The starting design is a 66-residue minibinder set against a domain-sized sequence from a voltage-gated potassium channel of the Bacillaceae. All structures and binding effects described here are inferred by computation, and none has been observed experimentally.

Target: MNYTNQDHIIIIGWNKKSESAINELLKSNQKVEVVLIDTLERSPVDVSNERVHYIQGSPTEKETLYKANINKAKSVIVFSDDTIPDSSLRDAKTLNVAIVV

Starting design: DDDDDLLYRFLKKLVEILKEILDSPDKPHPITIILVLDKSNSSNERVRKLLEKLAKEPNIFVIVVI

In silico complex, binder last:
């Protein structure tokens, strides 16, 4: 199923950090829609929430990114540790923002 | 880092696809790419060079979070 709205936030990778980020995004902005991309067979997020969507696929394939309507997205957030099971050190307390431009 | 080769390969593919998709003449609005890295990965020079190349695109803004 393709996502067809715009100005959404695409989240690449499901882990404790991205779960926390999705929750904070939905809480801080009542209009934001979030599209999660991961390879998990079942959505790890509650898709009955109309602001949260799940696309199963590899984020390194164009088809997956097009299903998430990346051309109309506002932002893409990539969580780097999807292939490593050691997420305990990266829990939400270590999330800091740095600007690289 | 034990997995910085995996991360680099993943990001390299992702950056190549993003440049191809976002380099379309019908995509004029800016997009922000936010990369959430572990502290161990924040010093990975191969990853940094990839991100610098992506940030040169005129409609792409790159933010690194540690």
């Amino acid at each position: 199923m393709n996502y067809t709205n715009q100005d959404h936030i695409i989240i690449i990778g499901w882990n404790k950090k991205s779960e926390s980020a999705i929750n904070e995004l939905l809480k801080s902005n009542q209009k934001v829609e979030v599209v999660l991309i991961d390879t998990l067979e079942r959505s790890p997020v509650d898709v009955s929430n109309e602001r949260v969507h799940y696309i199963q696929g590899s984020p390194t394939e164009k088809e997956t990114l097009y299903k998430a309507n990346i051309n109309k997205a506002k932002s893409v957030i990539v969580f780097s540790d999807d292939t490593i099971p050691d997420s305990s050190l990266r829990d939400a307390k270590t999330l800091n923002v740095a600007i690289v431009v | 880092d034990d997995d910085d080769d995996l991360l680099y390969r993943f990001l390299k593919k992702l950056v190549e696809i993003l440049k191809e998709i976002l380099d379309s003449p019908d995509k004029p609005h800016p997009i922000t790419i936010i990369l959430v890295l572990d502290k161990s990965n924040s010093s990975n020079e191969r990853v940094r060079k990839l991100l610098e190349k992506l940030a040169k695109e005129p409609n792409i803004f790159v933010i690194v979070v540690i």

The binder's first helix lies across target Pro59, Thr60, Lys62, Leu65, Tyr66 and Ile70, with binder Leu14 reaching target Ile12 and Val78. Its first strand pairs, backbone to backbone, with the target strand around Val76 and Val78. Binder Glu20 and Asp38 form salt bridges with target Lys62 and Lys17, respectively. Each mutant is compared with the parent sequence, the best design up to that point.

## Mutant 1: aromatic substitutions

The mutant combining p.Ile17Tyr, p.Pro30Tyr, p.Thr32Phe and p.Val65Phe looks like a long step backward in prediction. No reliable complex emerges. In the parent, binder Ile17 nestles against target Thr60, Lys62 and Leu65, Thr32 pairs with the target backbone, and Val65 meets target Leu95 and Val97. Rings may crowd these sites, although no single mutation can be blamed.

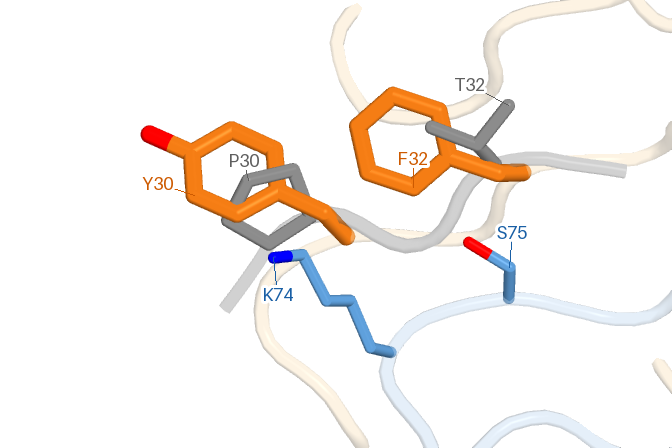
Mutations p.Thr32Phe and p.Pro30Tyr are laid onto the parent's pose near target Lys74 and Ser75, with old side chains gray, new ones orange and target residues blue. Each close-up shows one of several predicted models, with close polar atoms joined by dashes; the description keeps to bonds found in a majority of the models.

## Mutant 2: positions 3, 13, 27 and 35

Our calculations indicate that p.Asp3Tyr, p.Lys13Ala, p.Lys27Tyr and p.Leu35Asn together strongly disfavor complex formation. The model cannot place this binder with confidence. Asp3 and Lys27 make little contact in the parent, whereas Lys13 leans on target Thr60 and Leu35 on target Val78. Removing nonpolar surface from the latter pair is a plausible cause.

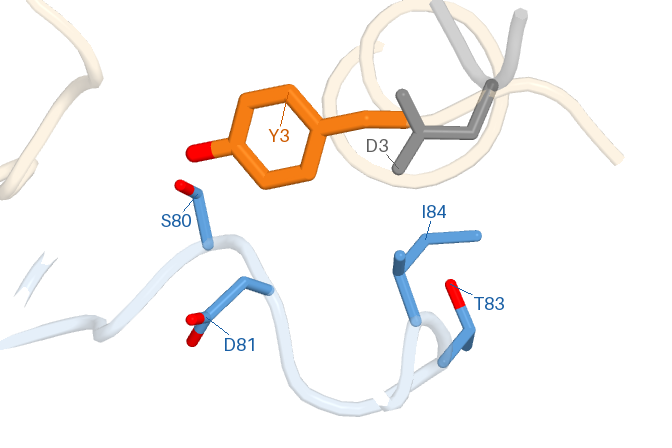
Mutation p.Asp3Tyr is overlaid on the parent's pose beside target Ser80, Asp81, Thr83 and Ile84.

## Mutant 3: conservative exchanges

Taken together, p.Lys13Arg, p.Ile21Val, p.Lys27Arg and p.Leu37Val are a predicted gain for binding. Binder Arg13 keeps the contact with target Thr60, and position 37 stays peripheral. Val21 touches target Lys62 and Tyr66, while binder Leu18 and Leu22 take over its former partners, Leu65 and Ile70. Unlike the lysine, Arg27 hydrogen-bonds to the backbone of target Asn71. The loop anchor and the repacked helix may both help, and all four mutations enter the parent sequence.

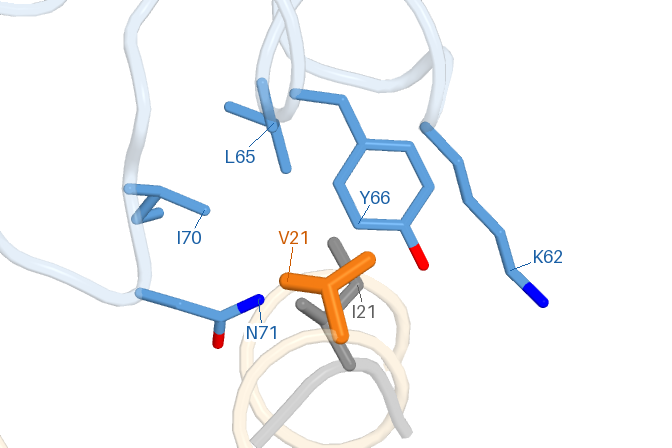
Mutation p.Ile21Val is shown among target Lys62, Leu65, Tyr66 and Ile70.

## Mutant 4: the acid at position 38

The interaction between the target and the p.Asp38Glu variant is predicted to be essentially unaffected. Both acids form a salt bridge with target Lys17, and both lie near a like charge, target Asp82 before and Asp81 after. The longer chain adds contact but apparently leaves the electrostatic balance much the same, so Asp38 stays.

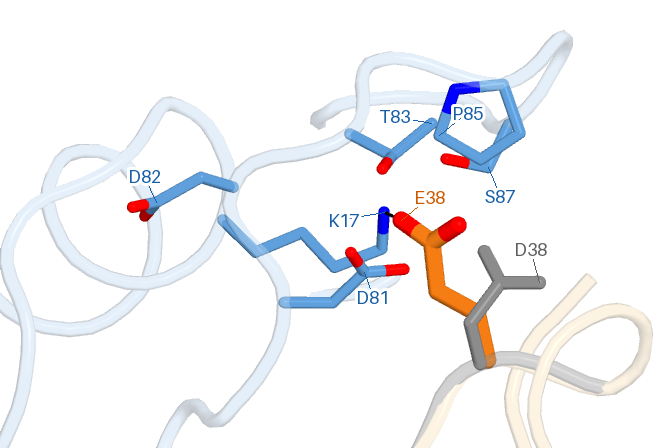
Mutation p.Asp38Glu is shown with target Lys17, Asp81 and Asp82.

## Mutant 5: the entry to the first strand

The p.Thr32Pro mutant looks like an improvement in the model. Like threonine, proline rests against target Ser75 and keeps the backbone hydrogen bond with target Val76, which it can accept through its carbonyl. The contacts do not explain the gain, but the ring may hold the loop in a shape suited to strand pairing. Pro32 is carried forward.

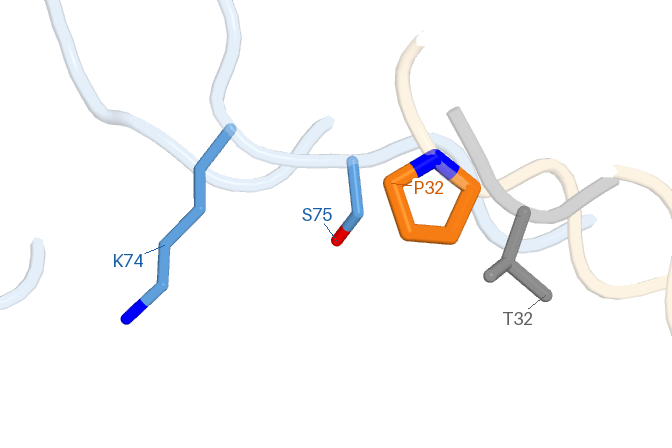
Mutation p.Thr32Pro is shown beside target Lys74 and Ser75.

## Mutant 6: position 33

Our calculations indicate that p.Ile33Trp strongly disfavors complex formation. Isoleucine only grazes target Val76, while tryptophan presses against both Val76 and Ile70. The binder shifts, and its Leu18, Val21 and Leu22 lose target Leu65, Lys62 and Ile70, respectively. The indole seems to win local contact by dislodging the helix.

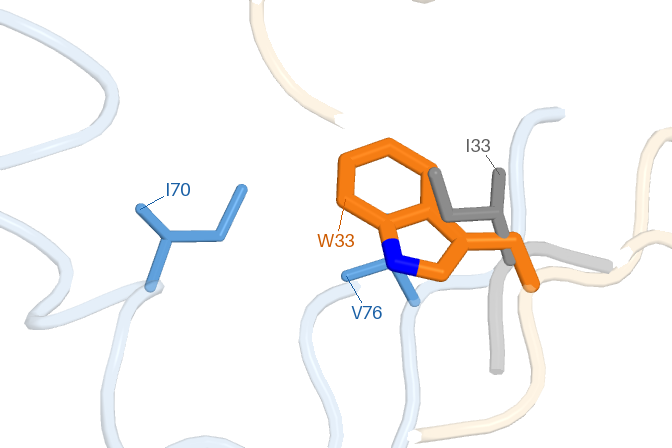
Mutation p.Ile33Trp is shown against target Ile70 and Val76.

## Mutant 7: positions 10, 20, 36 and 64

The set p.Phe10Trp, p.Glu20Asn, p.Val36Ile and p.Val64Ile is a non-event for predicted binding. The binder's ring at position 10 leaves target Pro59 and Thr60 for Ile12, Val78 and Ser80. Asn20 reduces the salt bridge with target Lys62 to a hydrogen bond, Ile36 adds contact along the target strand, and position 64 stays clear. Gains and losses may cancel, and the parent is retained.

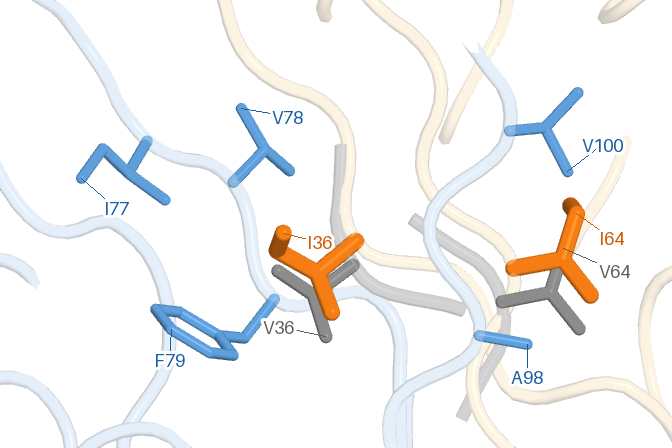
Mutations p.Val36Ile and p.Val64Ile are shown with target Ile77, Val78, Phe79, Ala98 and Val100.

## Mutant 8: the third helix

The modelled interaction between the target and the p.Leu51Ala variant suffers. Neither side chain makes lasting contact with the target, yet binder Ile31 loses its hold on target Ala73 and Lys74. The leucine may support the binder's own fold and thereby position the loop.

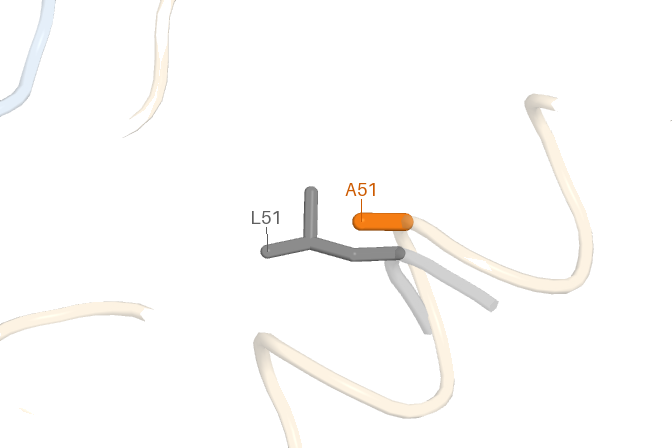
Mutation p.Leu51Ala is shown with no target residue near enough to draw.

## Mutant 9: positions 17, 21, 36 and 63

With p.Ile17Arg, p.Val21Arg, p.Val36Ala and p.Ile63Gly, the mutant looks like a severe computed setback. It finds no dependable placement. Binder Ile17 and Val21 both adjoin target Lys62 in the parent, so arginines there could bring repulsion as well as bulk. Ala36 offers less surface to target Phe79, and glycine may loosen the binder's second strand.

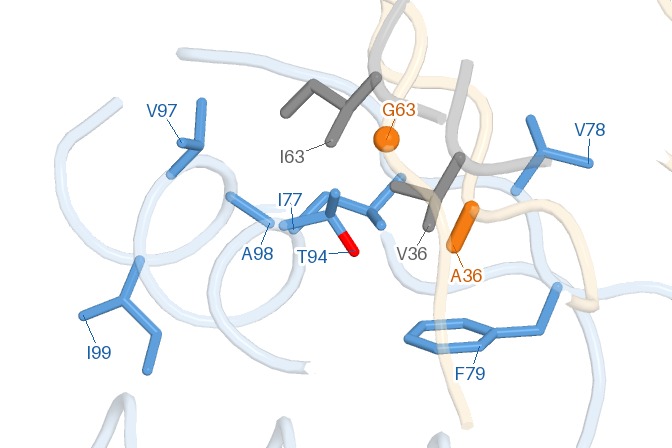
Mutations p.Val36Ala and p.Ile63Gly are shown near target Ile77, Phe79, Thr94 and Ala98.

## Mutant 10: position 65

Our calculations indicate that p.Val65Leu is roughly neutral toward complex formation. Either binder residue lies against target Lys17, and the extra carbon finds no new partner. The parent keeps valine.

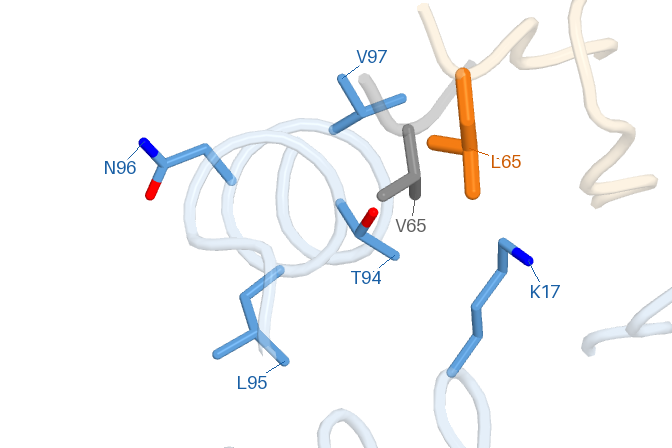
Mutation p.Val65Leu is shown near target Lys17, Leu95 and Val97.

## Mutant 11: position 35

On its own, p.Leu35Glu is a large loss for predicted binding. The binder's leucine covers target Val78, and with glutamate no credible complex forms. Burying a carboxylate against a hydrocarbon side chain is costly, which suggests that Asn35 may also have harmed mutant 2.

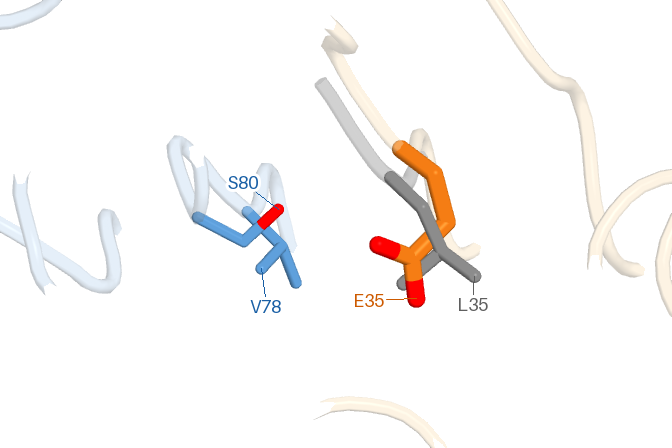
Mutation p.Leu35Glu is shown with target Val78 and Ser80.

## Mutant 12: position 17

The target's interaction with the p.Ile17Val variant is computed to be about the same. Valine preserves the contacts with target Thr60 and Lys62, so a compact, branched side chain appears sufficient. Ile17 remains in the parent sequence.

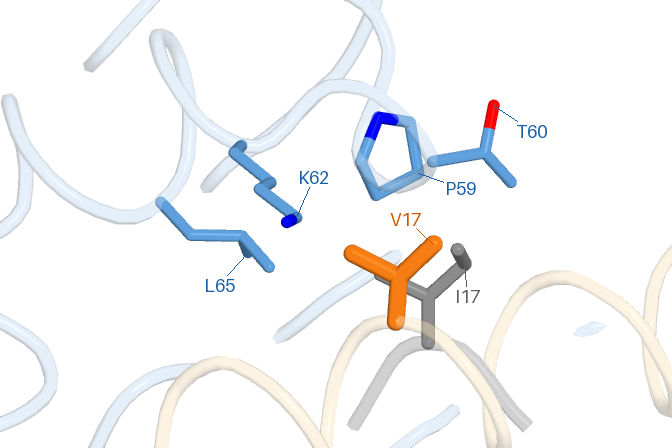
Mutation p.Ile17Val is shown among target Pro59, Thr60, Lys62 and Leu65.

## Mutant 13: positions 7, 18, 34 and 41

The mutant carrying p.Leu7Asn, p.Leu18Ile, p.Ile34Asn and p.Asn41Gly looks like a step backward in the model. Binder Asn7 gains a hydrogen bond to target Ser80, Asn34 adds one to the backbone of target Val76, and Gly41 brushes target Asp82. However, the binder shifts, and position 18 trades target Leu65 and Val76 for Ile70. The new polar bonds may not repay the disturbed hydrophobic fit.

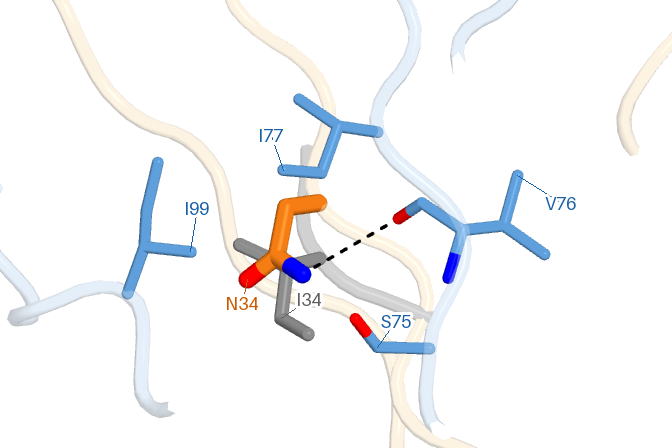
Mutation p.Ile34Asn is shown with target Ser75, Val76, Ile77 and Ile99.

## Mutant 14: positions 17, 22, 33 and 38

Our calculations indicate that p.Ile17Tyr, p.Leu22Phe, p.Ile33Ala and p.Asp38Thr jointly weigh heavily against complex formation. No trustworthy arrangement results. Rings replace the binder's aliphatic contacts with target Thr60, Lys62 and Ile70, Ala33 trims the strand, and Thr38 cannot form a salt bridge with target Lys17. Tyr17 recurs from mutant 1, making it suspect, though it is never tested alone.

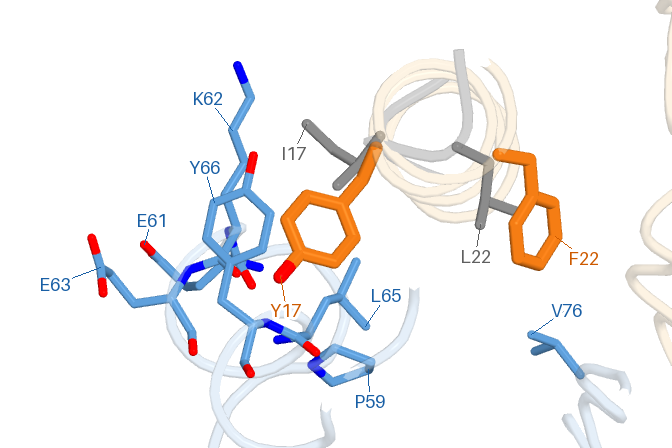
Mutations p.Ile17Tyr and p.Leu22Phe are superimposed on the parent's pose near target Pro59, Lys62, Leu65 and Tyr66.

## Mutant 15: positions 21, 27, 31 and 66

The combination of p.Val21Tyr, p.Arg27Asn, p.Ile31Val and p.Ile66Tyr is a major predicted loss for binding. Binder Tyr21 spreads over target Lys62, Leu65, Tyr66 and Ile70, but the binder moves and its Leu22 loses Ile70. Asn27 lacks the arginine's hydrogen bonds to target Asn71 and Ala73, Val31 retains only target Ser75, and binder Tyr66 remains marginal. A crowded helix and a loosened loop are both plausible causes.

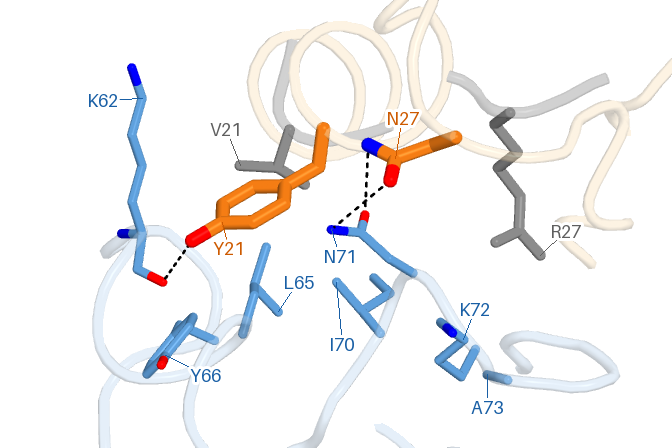
Mutations p.Val21Tyr and p.Arg27Asn are shown with target Lys62, Tyr66, Ile70, Asn71 and Ala73.

## Mutant 16: positions 25, 31, 35 and 63

The interaction between the target and the variant with p.Pro25Gly, p.Ile31Leu, p.Leu35Ile and p.Ile63Glu is predicted to benefit. As the binder shifts, its Leu31 gives up target Lys74 and reaches the nonpolar Ile70 and Val76. Glu63 hydrogen-bonds to target Thr94, where isoleucine had no steady partner. Binder Pro32 and Ile34 gain target Val101 and Ala98, respectively. Position 25 remains out of contact, and Ile35 only skims target Val78. The credit cannot be divided, and all four mutations are carried forward.

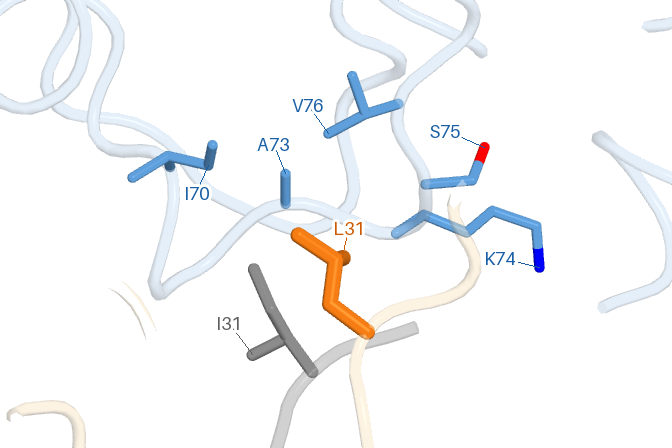
Mutation p.Ile31Leu is shown among target Ile70, Ala73, Lys74, Ser75 and Val76.

## Mutant 17: the second helix

The p.Asn41Arg mutant looks much worse in prediction. Asparagine lightly touches target Asp81, but arginine forms no lasting contact despite its complementary charge. Elsewhere, binder Leu14 loses target Ile12 and Pro59, and Arg27 loses its bond to target Ala73, while a few other contacts appear. The local contacts do not explain so large an effect.

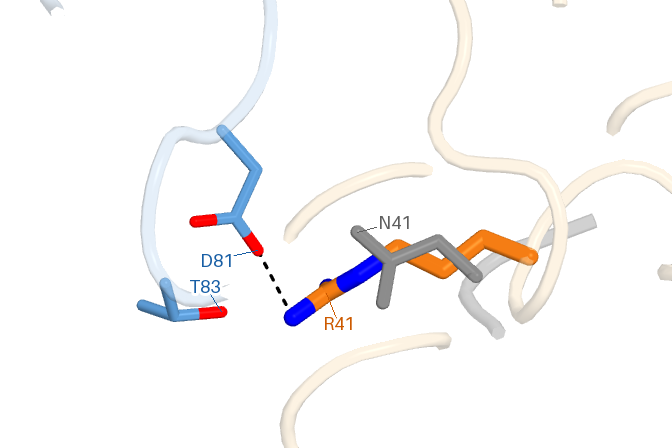
Mutation p.Asn41Arg is shown near target Asp81 and Thr83.

## Mutant 18: positions 36, 37, 39 and 66

Our calculations indicate that p.Val36Leu, p.Val37Ala, p.Lys39Ala and p.Ile66Leu together disfavor complex formation. Binder Leu36 keeps target Phe79, adds Ile77 and Leu95, and bonds to Ser80, while the other mutated sites stay marginal or out of contact. Meanwhile, binder Pro32, Ile34 and Val65 lose target Val101, Ala98 and Lys17, respectively. These losses may outweigh the local gain, and the parent stands.

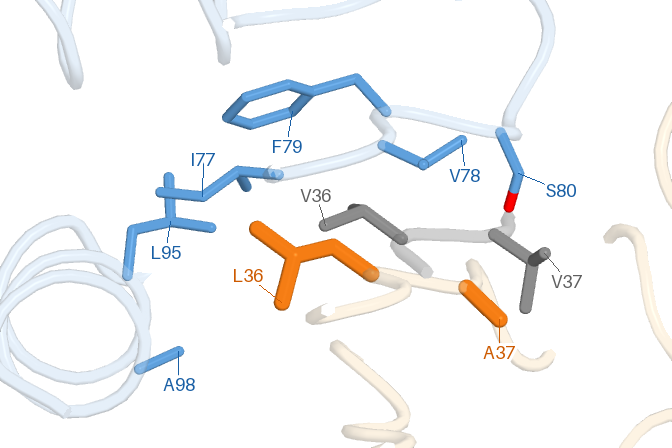
Mutations p.Val36Leu and p.Val37Ala are shown with target Ile77, Val78, Phe79, Ser80 and Leu95.

## The resulting design

The best design is mutant 16, which also inherits the mutations of mutants 3 and 5. It is predicted to be far better than the starting design, with a confidently modelled interface.

Final design: DDDDDLLYRFLKRLVEILKEVLDSGDRPHPLPIIIVVDKSNSSNERVRKLLEKLAKEPNIFVEVVI

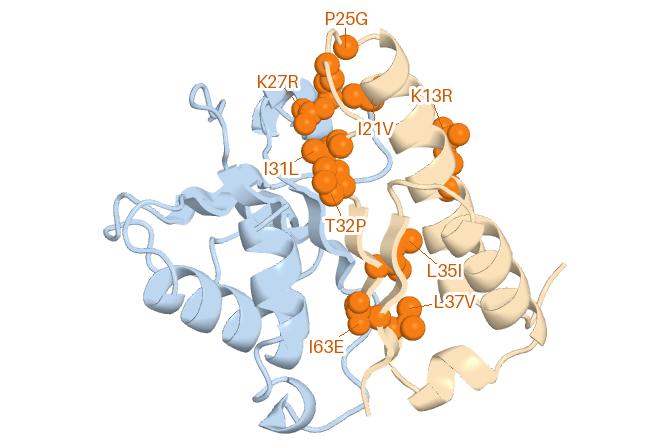
The final complex shows the target in pale blue and the binder in pale orange, with side chains that differ from the start as orange spheres.

The predictions favor a binder that pairs its strand with target Val76 and Val78 through positions 32, 34 and 36, with proline at the entry and a nonpolar residue at 35. On the helix, binder Phe10 and Leu14 cover the region around target Pro59, and compact aliphatic residues at 17, 21 and 22 fit along target Thr60, Lys62, Tyr66 and Ile70.

Around this core, the favored design has Arg27 bonding to the target backbone at Asn71 and Ala73, Leu31 reaching target Ile70 and Val76, and Glu63 bonding to target Thr94, although each arrives with other mutations. Binder acids at 20 and 38 complement target Lys62 and Lys17.

The predictions argue against tryptophan at binder position 33, glutamate at 35, arginine at 41 and alanine at 51 and, less directly, against aromatic or basic residues at 17 and 21. Extra contact at one position is generally a poor trade when it unseats the rest of the interface.